# Reshaping a nanobody's grip on an acyl-CoA thioesterase

The target is an acyl-CoA thioesterase from Alphaproteobacteria, a member of the enzymes that split acyl-CoA into a free fatty acid and coenzyme A. The sequence shown may be one domain of it.

Target sequence: MEKHPQARAPDHVFGLTVSFGDCDPAGIVFYPNFYRWFDACFHDFLSARAEGHAALCTRLGAIGIGLIDSGAAFRNPLRPGDRLTLELRLDRWSSRSLRLAYHGHCDGRLIVEGHELRGIFVEGADGIRAGPMGPLQAILCA

The binder is a nanobody, a single antibody domain that usually grips its target through three loops, CDR1, CDR2 and CDR3. Residues are numbered sequentially along each chain, not by an antibody scheme.

Starting binder sequence: QVQLVESGGGLVQVGGSLRLSCVVSGSIARTFPVGWYRQAPGKRREMVADILSVRNIEYAGSVKGRFTISRDNAKKTSYLQMNNVKPEDTGVYYCRLSLSRSYWGQGTQVTVSS

Computed backbone of the complex, before any changes:
Amino acid sequence: MEKHPQARAPDHVFGLTVSFGDCDPAGIVFYPNFYRWFDACFHDFLSARAEGHAALCTRLGAIGIGLIDSGAAFRNPLRPGDRLTLELRLDRWSSRSLRLAYHGHCDGRLIVEGHELRGIFVEGADGIRAGPMGPLQAILCA
Amino acid sequence: QVQLVESGGGLVQVGGSLRLSCVVSGSIARTFPVGWYRQAPGKRREMVADILSVRNIEYAGSVKGRFTISRDNAKKTSYLQMNNVKPEDTGVYYCRLSLSRSYWGQGTQVTVSS
Repeated sequence: MEKHPQARAPDHVFGLTVSFGDCDPAGIVFYPNFYRWFDACFHDFLSARAEGHAALCTRLGAIGIGLIDSGAAFRNPLRPGDRLTLELRLDRWSSRSLRLAYHGHCDGRLIVEGHELRGIFVEGADGIRAGPMGPLQAILCA
Repeated sequence: QVQLVESGGGLVQVGGSLRLSCVVSGSIARTFPVGWYRQAPGKRREMVADILSVRNIEYAGSVKGRFTISRDNAKKTSYLQMNNVKPEDTGVYYCRLSLSRSYWGQGTQVTVSS
């Protein structure tokens, strides 16, 4: 019998109702909208846990807490009126990046598994570069 | 295991106010979607108010301007402030927690009397 590790509680949960306008002609969500929703979930988290993206960037001396990479696996379709719940986990902190993991459900069905890799982008002498993650980690994990 | 317990229901006069509470227990995120639904005798359960995210709060048209949903993240508690209540607000009020699945409380009765 396989033993399952105990799932860690998500750091944030973000909800939305799928609109007709989120869907393609087949009547299911057009896949790029999941990436818009990952981004929205992260921004919602920054507002819930801290002062929000803009104020955090000012505090950190940053242009943005932006994307380095993103991807997803699409498990089941969503249709107009469906309620999507995205669970966000701060998966891995590195010296200059943060990996975010997303799991989306609708009525107990797994819809999407996604990730984002983000950096703190600062203006340097030779252009924009990734800054250290320590200050953001201290704020979000307090 | 996640559990929801509503409280604060009771008898209230037309035009009066009442505050419902929903305490969430168990291992959950600090912030989460939470909503209030109600069911009158012989009717279907309907959405009253729903916090989907920090910036997305929905209300049924029949309660807009009279009811306010809020939450206290530290106490894992949602509130429904009911002002200027009407006879049609009578029913059992349930809180709903939307995680990977929905969780429901057992409900609290609100009765509006003239």

How does this starting design sit? In the model, its CDR1 runs beside a target strand: binder Ala29 rests against target Pro10 and His12, Thr31 hydrogen-bonds to His12 and pairs backbone to backbone with Val13, and Pro33 covers Val13. In CDR2, binder Asp50 forms a salt bridge with target Arg83, Leu52 sits on Gly15 and pairs with its backbone, Ser53 meets Phe14, and Val54 nestles among Asp44, Ser47 and Ala48. In CDR3, Leu99 leans on Val13, while Ser100 reaches His105 and Gly108. Two binder arginines lie near target arginines: Arg30 by Arg49, and Arg96 by Arg83.

Every structure and every binding outcome here is computed; nothing has been measured. Each round changes the best design so far, called the parent, and a variant replaces the parent only if it is predicted to bind better.

## Ser98Pro

Binder Ser98, in CDR3, only grazes target Val13 and Thr85. Predict the consequence of Ser98Pro for target engagement.

Probably no real change in engagement, so the parent stays. Pro98 gains a hydrogen bond from its backbone to target Thr85, yet the predicted binding does not improve. The contacts do not show what offsets the new bond.

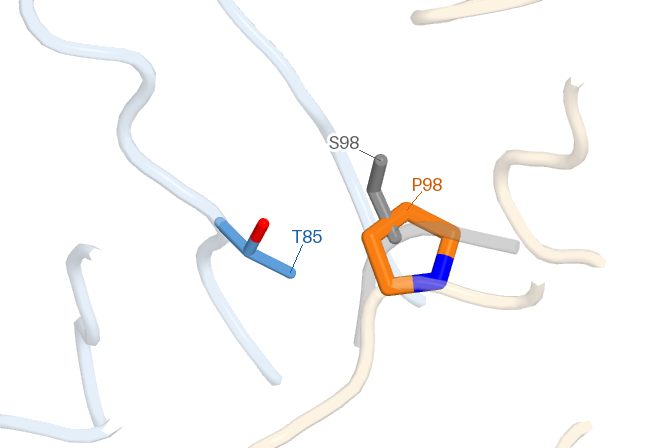
Close-up of Ser98Pro, with the old side chain in gray, the new one in orange and target Thr85 in blue. Here and below, any dashes link polar atoms that lie close in one sampled model; the text counts only contacts that most of the models share.

## Ala29Ser

Binder Ala29, in CDR1, rests against target Pro10 and His12. After Ala29Ser, does the binder bind the target more or less avidly?

Less avidly, the prediction says, and the parent is kept. The model gives no dependable placement for Ser29, so its contacts cannot be read. One plausible reason is that serine puts a polar group where a small nonpolar side chain had been packing.

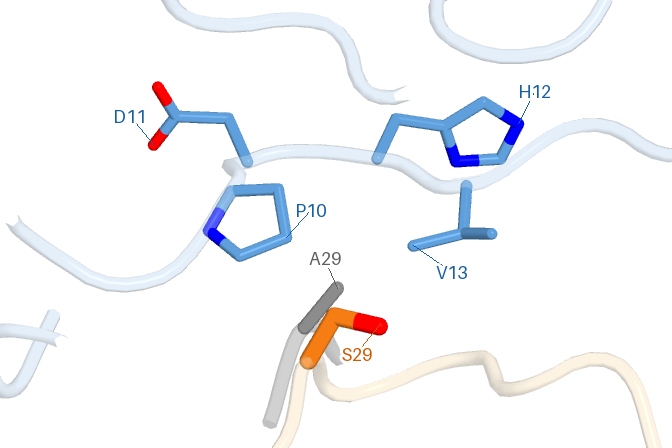
Close-up of Ala29Ser beside target Pro10, Asp11, His12 and Val13.

## Pro33Ala

Binder Pro33, near the end of CDR1, lies against target Val13. Pick the right word for the Pro33Ala variant's predicted binding: stronger or weaker?

Weaker, and the parent is unchanged. Ala33 has no trustworthy pose to inspect. Alanine is smaller than proline, so it probably covers less of Val13.

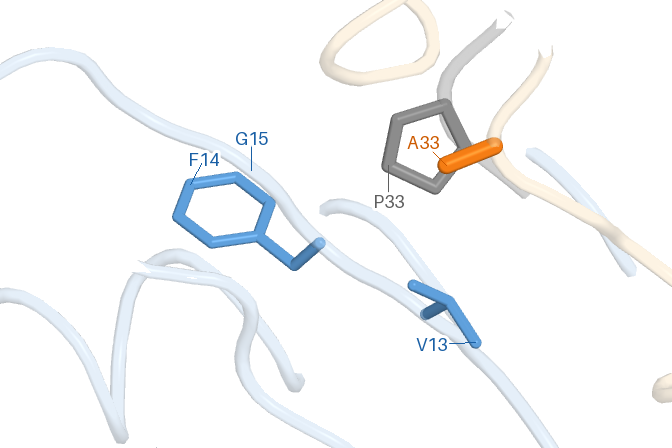
Close-up of Pro33Ala beside target Val13, Phe14 and Gly15.

## Leu99Gly

Binder Leu99, in CDR3, packs against target Val13. This replacement strips the side chain away entirely. Should Leu99Gly be avoided?

No, it improves predicted binding, and the variant becomes the new parent. Gly99 itself makes only light contact with Val13, Thr85, Glu87 and His105. Around it, though, binder Phe32 now packs on Val13, Glu58 hydrogen-bonds to Thr17, and Ser100 hydrogen-bonds to Glu87. Perhaps removing the bulky leucine leaves room for its neighbors to settle closer.

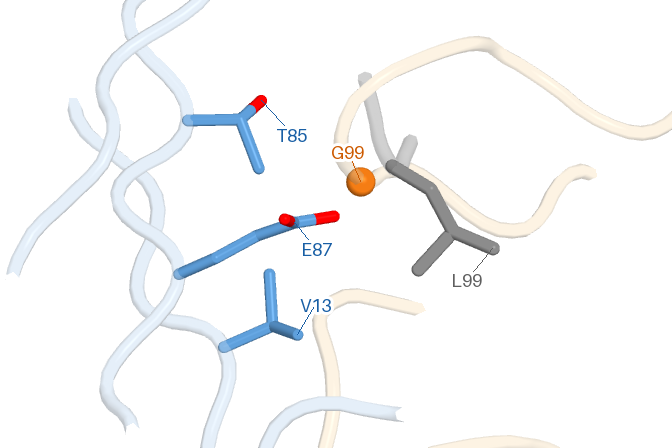
Close-up of Leu99Gly beside target Val13, Thr85 and Glu87.

## Leu52Asp

Binder Leu52, in CDR2, packs on target Gly15 and Arg83 and pairs with the backbone of Gly15. Any binding penalty from Leu52Asp?

Yes, a large one is predicted, and the parent holds its place. No reliable position emerges for Asp52. Aspartate is smaller than leucine, and charged, so it is a likely poor substitute for a nonpolar side chain that was packing.

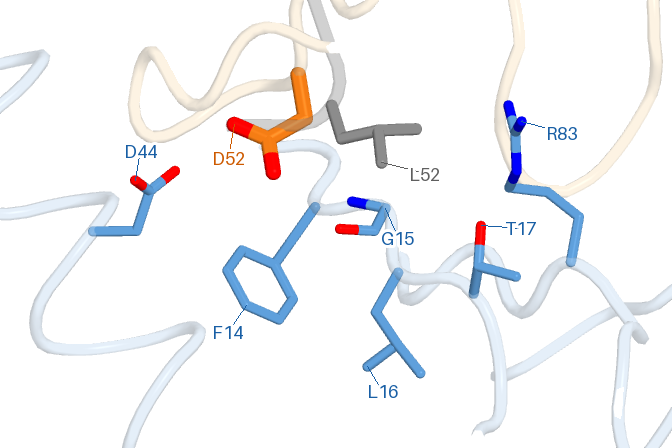
Close-up of Leu52Asp, laid onto the earlier design's pose, beside target Phe14, Gly15, Leu16, Thr17, Asp44 and Arg83.

## Arg30Tyr

Binder Arg30, in CDR1, packs on target Arg49 despite their like charges, and its side chain hydrogen-bonds to the backbone of Ala142. Answer with up, down or flat: how does the Arg30Tyr variant affect predicted binding?

Up, so this variant is the new parent. Tyr30 keeps no steady contact of its own. Elsewhere, binder Phe32 adds packing on target Pro10, and the backbone of Gly99 hydrogen-bonds to Thr85. Relief from two positive charges facing each other is a likely part of the gain.

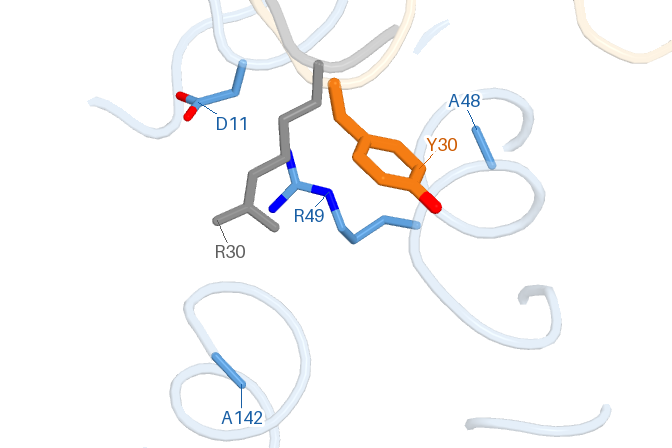
Close-up of Arg30Tyr beside target Asp11, Ala48, Arg49 and Ala142.

## Glu58Asp

Binder Glu58, at the far end of CDR2, hydrogen-bonds to target Thr17. Aspartate has the same charge but is one carbon shorter. Predict the consequence of Glu58Asp for target engagement.

Probably much weaker engagement, leaving the parent as it was. Asp58 is not confidently placed. Since the charge is conserved, the lost reach is the natural suspect.

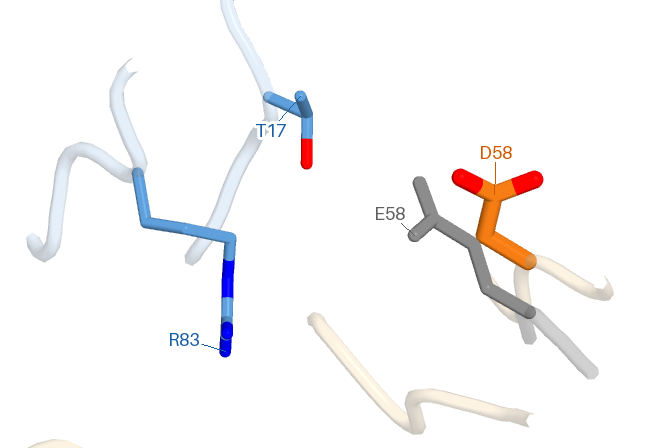
Close-up of Glu58Asp beside target Thr17 and Arg83.

## Ser98Glu

Binder Ser98 still does little more than brush target Val13 and Thr85. After Ser98Glu, does the binder bind the target more or less avidly?

Far less avidly, by the model's reckoning, and the parent remains. Glu98 finds no position the model trusts. Serine had few contacts to lose, so the contacts leave the size of this drop unexplained.

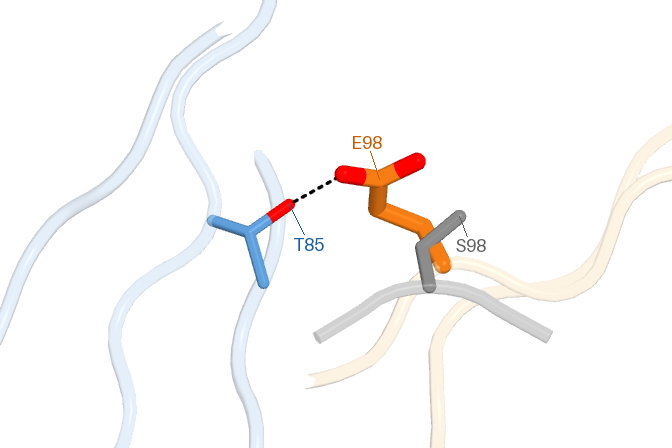
Close-up of Ser98Glu beside target Thr85.

## Pro33Val

Binder Pro33 packs on target Val13. Valine offers a nonpolar side chain of similar size. Pick the right word for the Pro33Val variant's predicted binding: stronger or weaker?

Neither; it comes out about equal, and the parent stays. Val33 covers both Val13 and Phe14, but binder Phe32 gives up its packing on Pro10 and Val13. The new nonpolar contact may roughly pay for the lost ones.

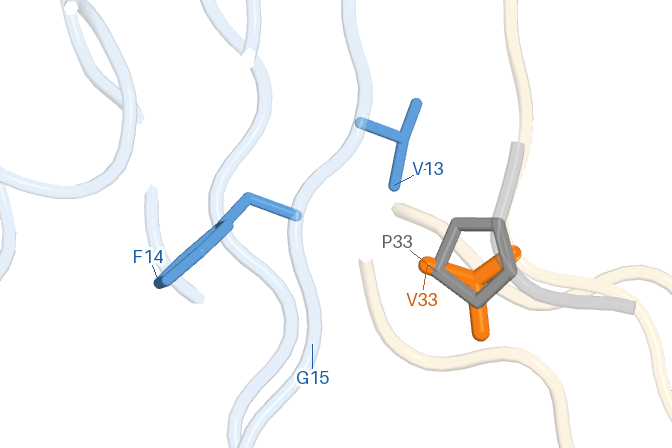
Close-up of Pro33Val beside target Val13, Phe14 and Gly15.

## Leu52Ser

Binder Leu52 now packs on target Gly15 and Leu16, and still pairs with the backbone of Gly15. Should Leu52Ser be avoided?

Yes, predicted binding drops sharply, and the parent is retained. Ser52 has no pose worth interpreting. Serine is uncharged but small and polar, which suggests that what Leu52 supplies is nonpolar bulk.

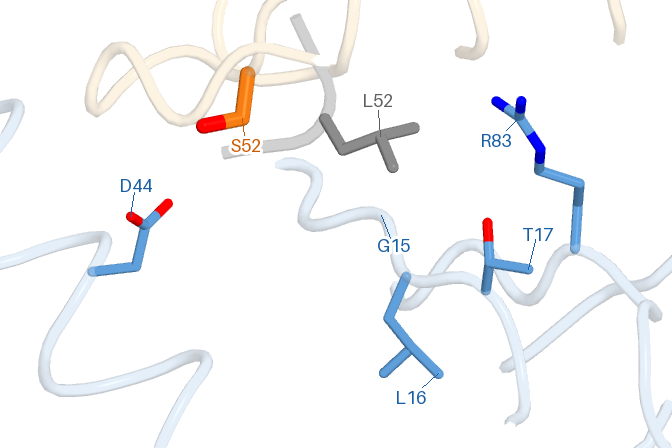
Close-up of Leu52Ser, laid onto the earlier design's pose, beside target Gly15, Leu16, Thr17, Asp44 and Arg83.

## Asp50Trp

Binder Asp50, in CDR2, holds target Arg83 in a salt bridge. Any binding penalty from Asp50Trp?

Yes, a severe one in the prediction, so the parent does not change. Trp50 cannot be placed with confidence. Tryptophan has no negative charge to offer Arg83, and it is far larger; either could be to blame.

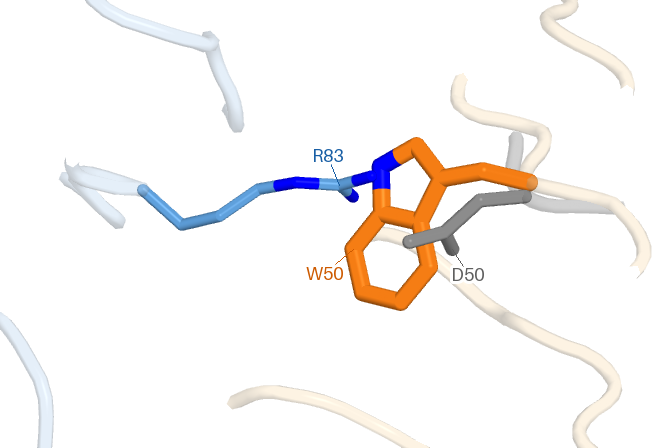
Close-up of Asp50Trp, laid onto the earlier design's pose, beside target Arg83.

## Tyr30Arg, Thr31Ser and Ser98Glu

Three replacements arrive together. Binder Tyr30 has no steady partner. Thr31 packs on and hydrogen-bonds to target His12, and pairs with the backbone of Val13. Ser98 skims Val13 and Thr85. Answer with up, down or flat: how does the triple variant affect predicted binding?

Down, and by a lot; the parent survives. Arg30 is back against target Arg49, like charge to like, with its side chain hydrogen-bonded to the backbone of Ala142. Ser31 keeps only faint contact with His12, Val13 and Ala48. Glu98 packs on Thr85, and binder Arg96 gains a salt bridge with Asp107, but Phe32 loses its packing and Gly99 its bond to Thr85. The renewed charge clash may contribute, though the three changes cannot be separated.

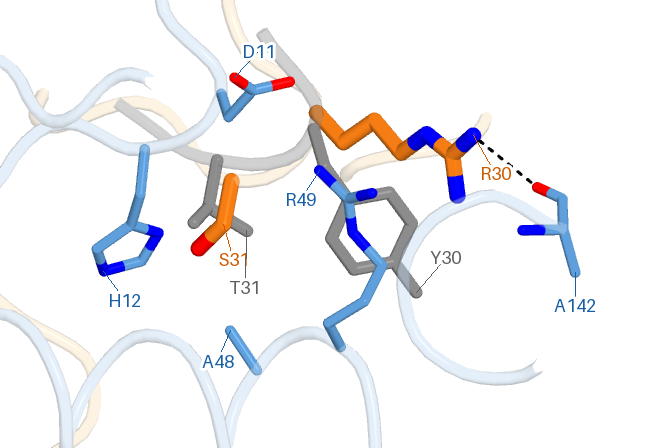
Close-up of Thr31Ser and Tyr30Arg beside target Asp11, His12, Ala48, Arg49 and Ala142.

## Tyr30Thr

Binder Tyr30 shows no steady contact with the target. Predict the consequence of Tyr30Thr for target engagement.

Probably much weaker engagement, and the parent stands. Thr30 has no steady contact either, while binder Leu52 loses its packing on Leu16. Threonine is uncharged too, so avoiding the clash with Arg49 is not enough; the size or aromatic ring of tyrosine seems to matter, in a way the contacts do not reveal.

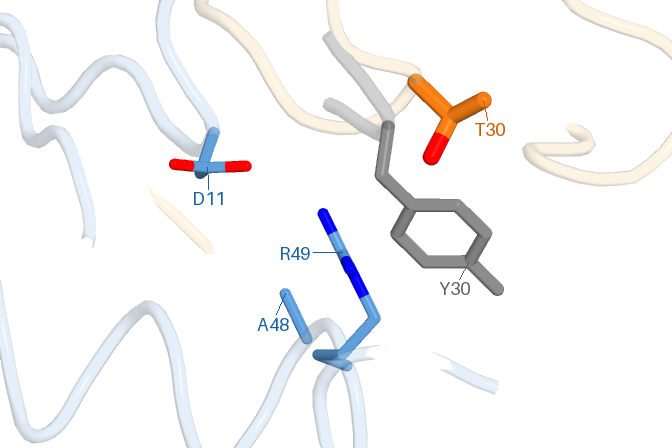
Close-up of Tyr30Thr beside target Asp11, Ala48 and Arg49.

## Ser98Thr

Binder Ser98 lightly touches target Val13 and Thr85. Threonine adds one methyl group. After Ser98Thr, does the binder bind the target more or less avidly?

Less avidly, it is predicted, and the parent carries on. Thr98 does pack on Thr85, but the neighboring Gly99 loses its backbone hydrogen bond to that same residue. The added bulk may gain one contact at the expense of a better one.

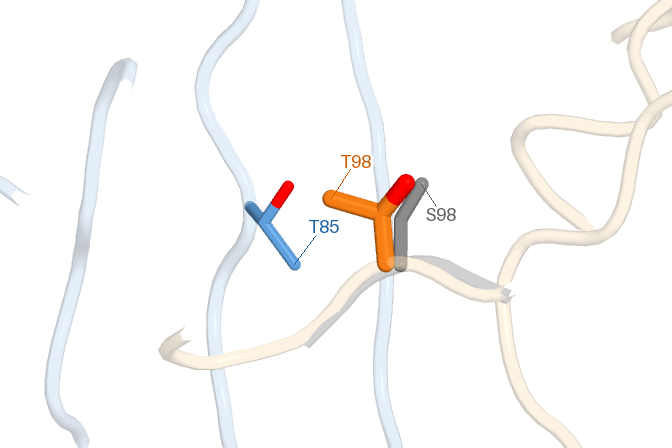
Close-up of Ser98Thr beside target Thr85.

## Glu58Thr

Binder Glu58 hydrogen-bonds to target Thr17. Pick the right word for the Glu58Thr variant's predicted binding: stronger or weaker?

Weaker, by a wide margin, and the parent is untouched. Thr58 makes no lasting contact. It is shorter than glutamate and uncharged, so it probably cannot replace that long acidic side chain.

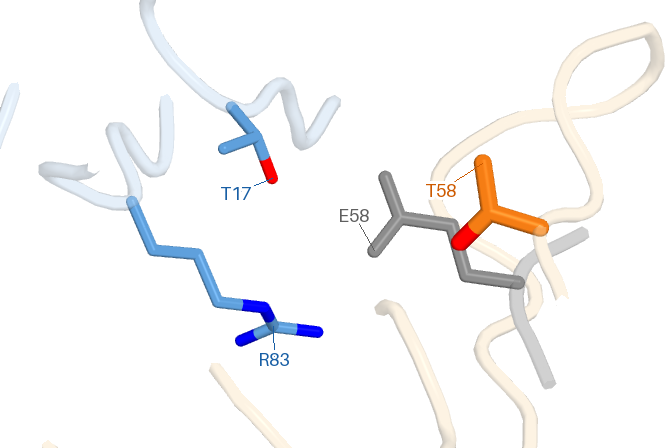
Close-up of Glu58Thr beside target Thr17 and Arg83.

## Phe32Leu

Binder Phe32, in CDR1, packs on target Pro10 and Val13. Leucine is also nonpolar, but smaller and without a ring. Should Phe32Leu be avoided?

Yes, predicted binding falls steeply, and the parent is kept. Leu32 has no settled pose. The lost aromatic bulk is a reasonable explanation, but an unconfirmed one.

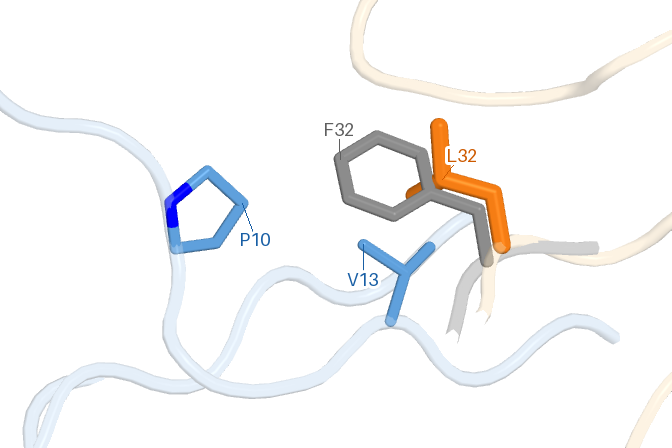
Close-up of Phe32Leu beside target Pro10 and Val13.

## Gly99Asn

Binder Gly99 hydrogen-bonds through its backbone to target Thr85. Any binding penalty from Gly99Asn?

Yes, a clear one is predicted, so the parent remains in place. Asn99 keeps the backbone bond and even packs on Val13. Meanwhile Phe32 loses Pro10, Leu52 loses Leu16, and Glu58 loses its hydrogen bond to Thr17. As with the original leucine, a side chain here seems to crowd its neighbors.

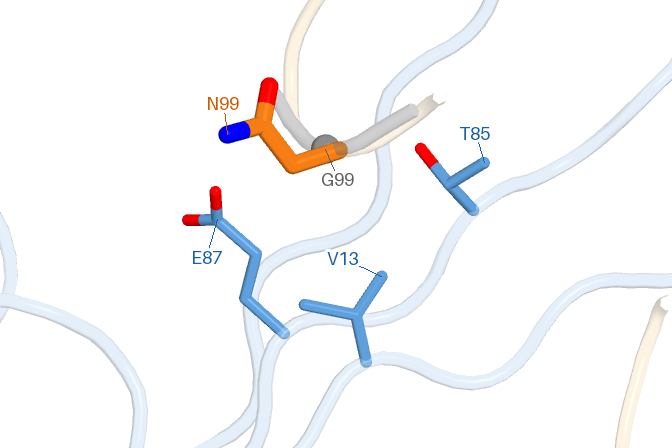
Close-up of Gly99Asn beside target Val13, Thr85 and Glu87.

## Thr31Ser, Pro33Val and Ser98Glu

Again three replacements come at once. Binder Thr31 packs on and hydrogen-bonds to target His12, and pairs with the backbone of Val13. Pro33 packs on Val13, and Ser98 just reaches Val13 and Thr85. Answer with up, down or flat: how does this variant affect predicted binding?

Up, making it the new parent. Ser31 keeps both kinds of hydrogen bond, Val33 covers Val13 and Phe14, and Glu98 touches as lightly as serine did. Binder Ala29 packs on His12, and Tyr30 pairs with the backbone of Asp11, while Phe32 loses its target packing and Leu52 its hold on Leu16. Alone, Pro33Val was predicted neutral and Ser98Glu much weaker; Thr31Ser was never tried alone. The gain therefore belongs to the set, and the contacts do not say how it is shared.

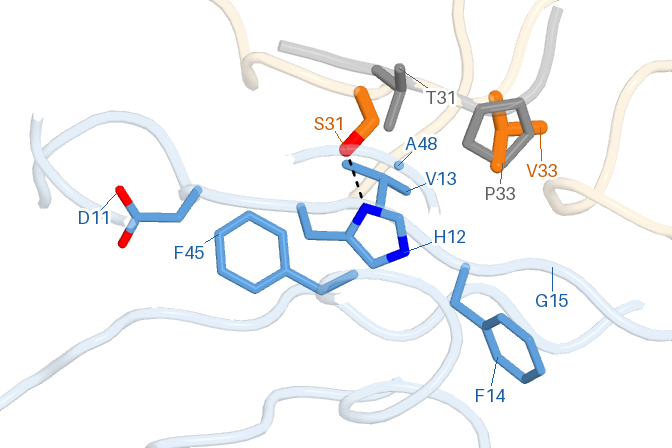
Close-up of Thr31Ser and Pro33Val beside target Asp11, His12, Val13, Phe14, Gly15, Phe45 and Ala48.

## The best design

This last variant is the overall best, predicted to bind far better than the starting design. It differs by Arg30Tyr, Thr31Ser, Pro33Val, Ser98Glu and Leu99Gly.

Final binder sequence: QVQLVESGGGLVQVGGSLRLSCVVSGSIAYSFVVGWYRQAPGKRREMVADILSVRNIEYAGSVKGRFTISRDNAKKTSYLQMNNVKPEDTGVYYCRLEGSRSYWGQGTQVTVSS

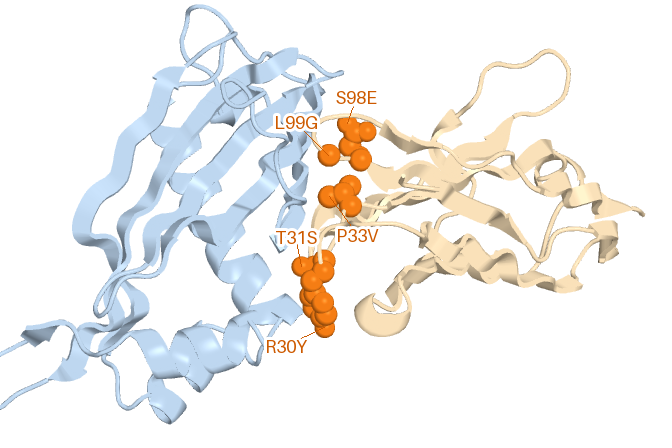
The whole final complex, with the target in pale blue, the binder in pale orange, and the side chains that differ from the start as orange spheres.

## What does this target want from a binder?

The predictions favor a CDR2 anchored by acid and nonpolar bulk. Position 50 calls for an aspartate facing target Arg83. Position 58 calls for a full-length glutamate, which also forms a salt bridge with Arg83 in the final model; both shorter replacements are predicted to cost a great deal. Position 52 needs a nonpolar side chain such as leucine over Gly15, not a small polar or charged one.

In CDR1, the predictions favor a small nonpolar residue at 29 and enough nonpolar bulk at 33 to cover Val13, from proline or valine. Position 30 does best with tyrosine: arginine faces Arg49, and threonine falls short. Phenylalanine at 32 looks worth keeping over leucine, although its direct target contacts are absent from the final model, so its role remains uncertain. Serine at 31 works in the best design, but its own effect is unknown.

In CDR3, glycine at 99 is favored over both leucine and asparagine. Position 98 depends on its surroundings: glutamate is predicted to be harmful alone, yet it is part of the best set. That is a good reason to retest a replacement when its neighbors change.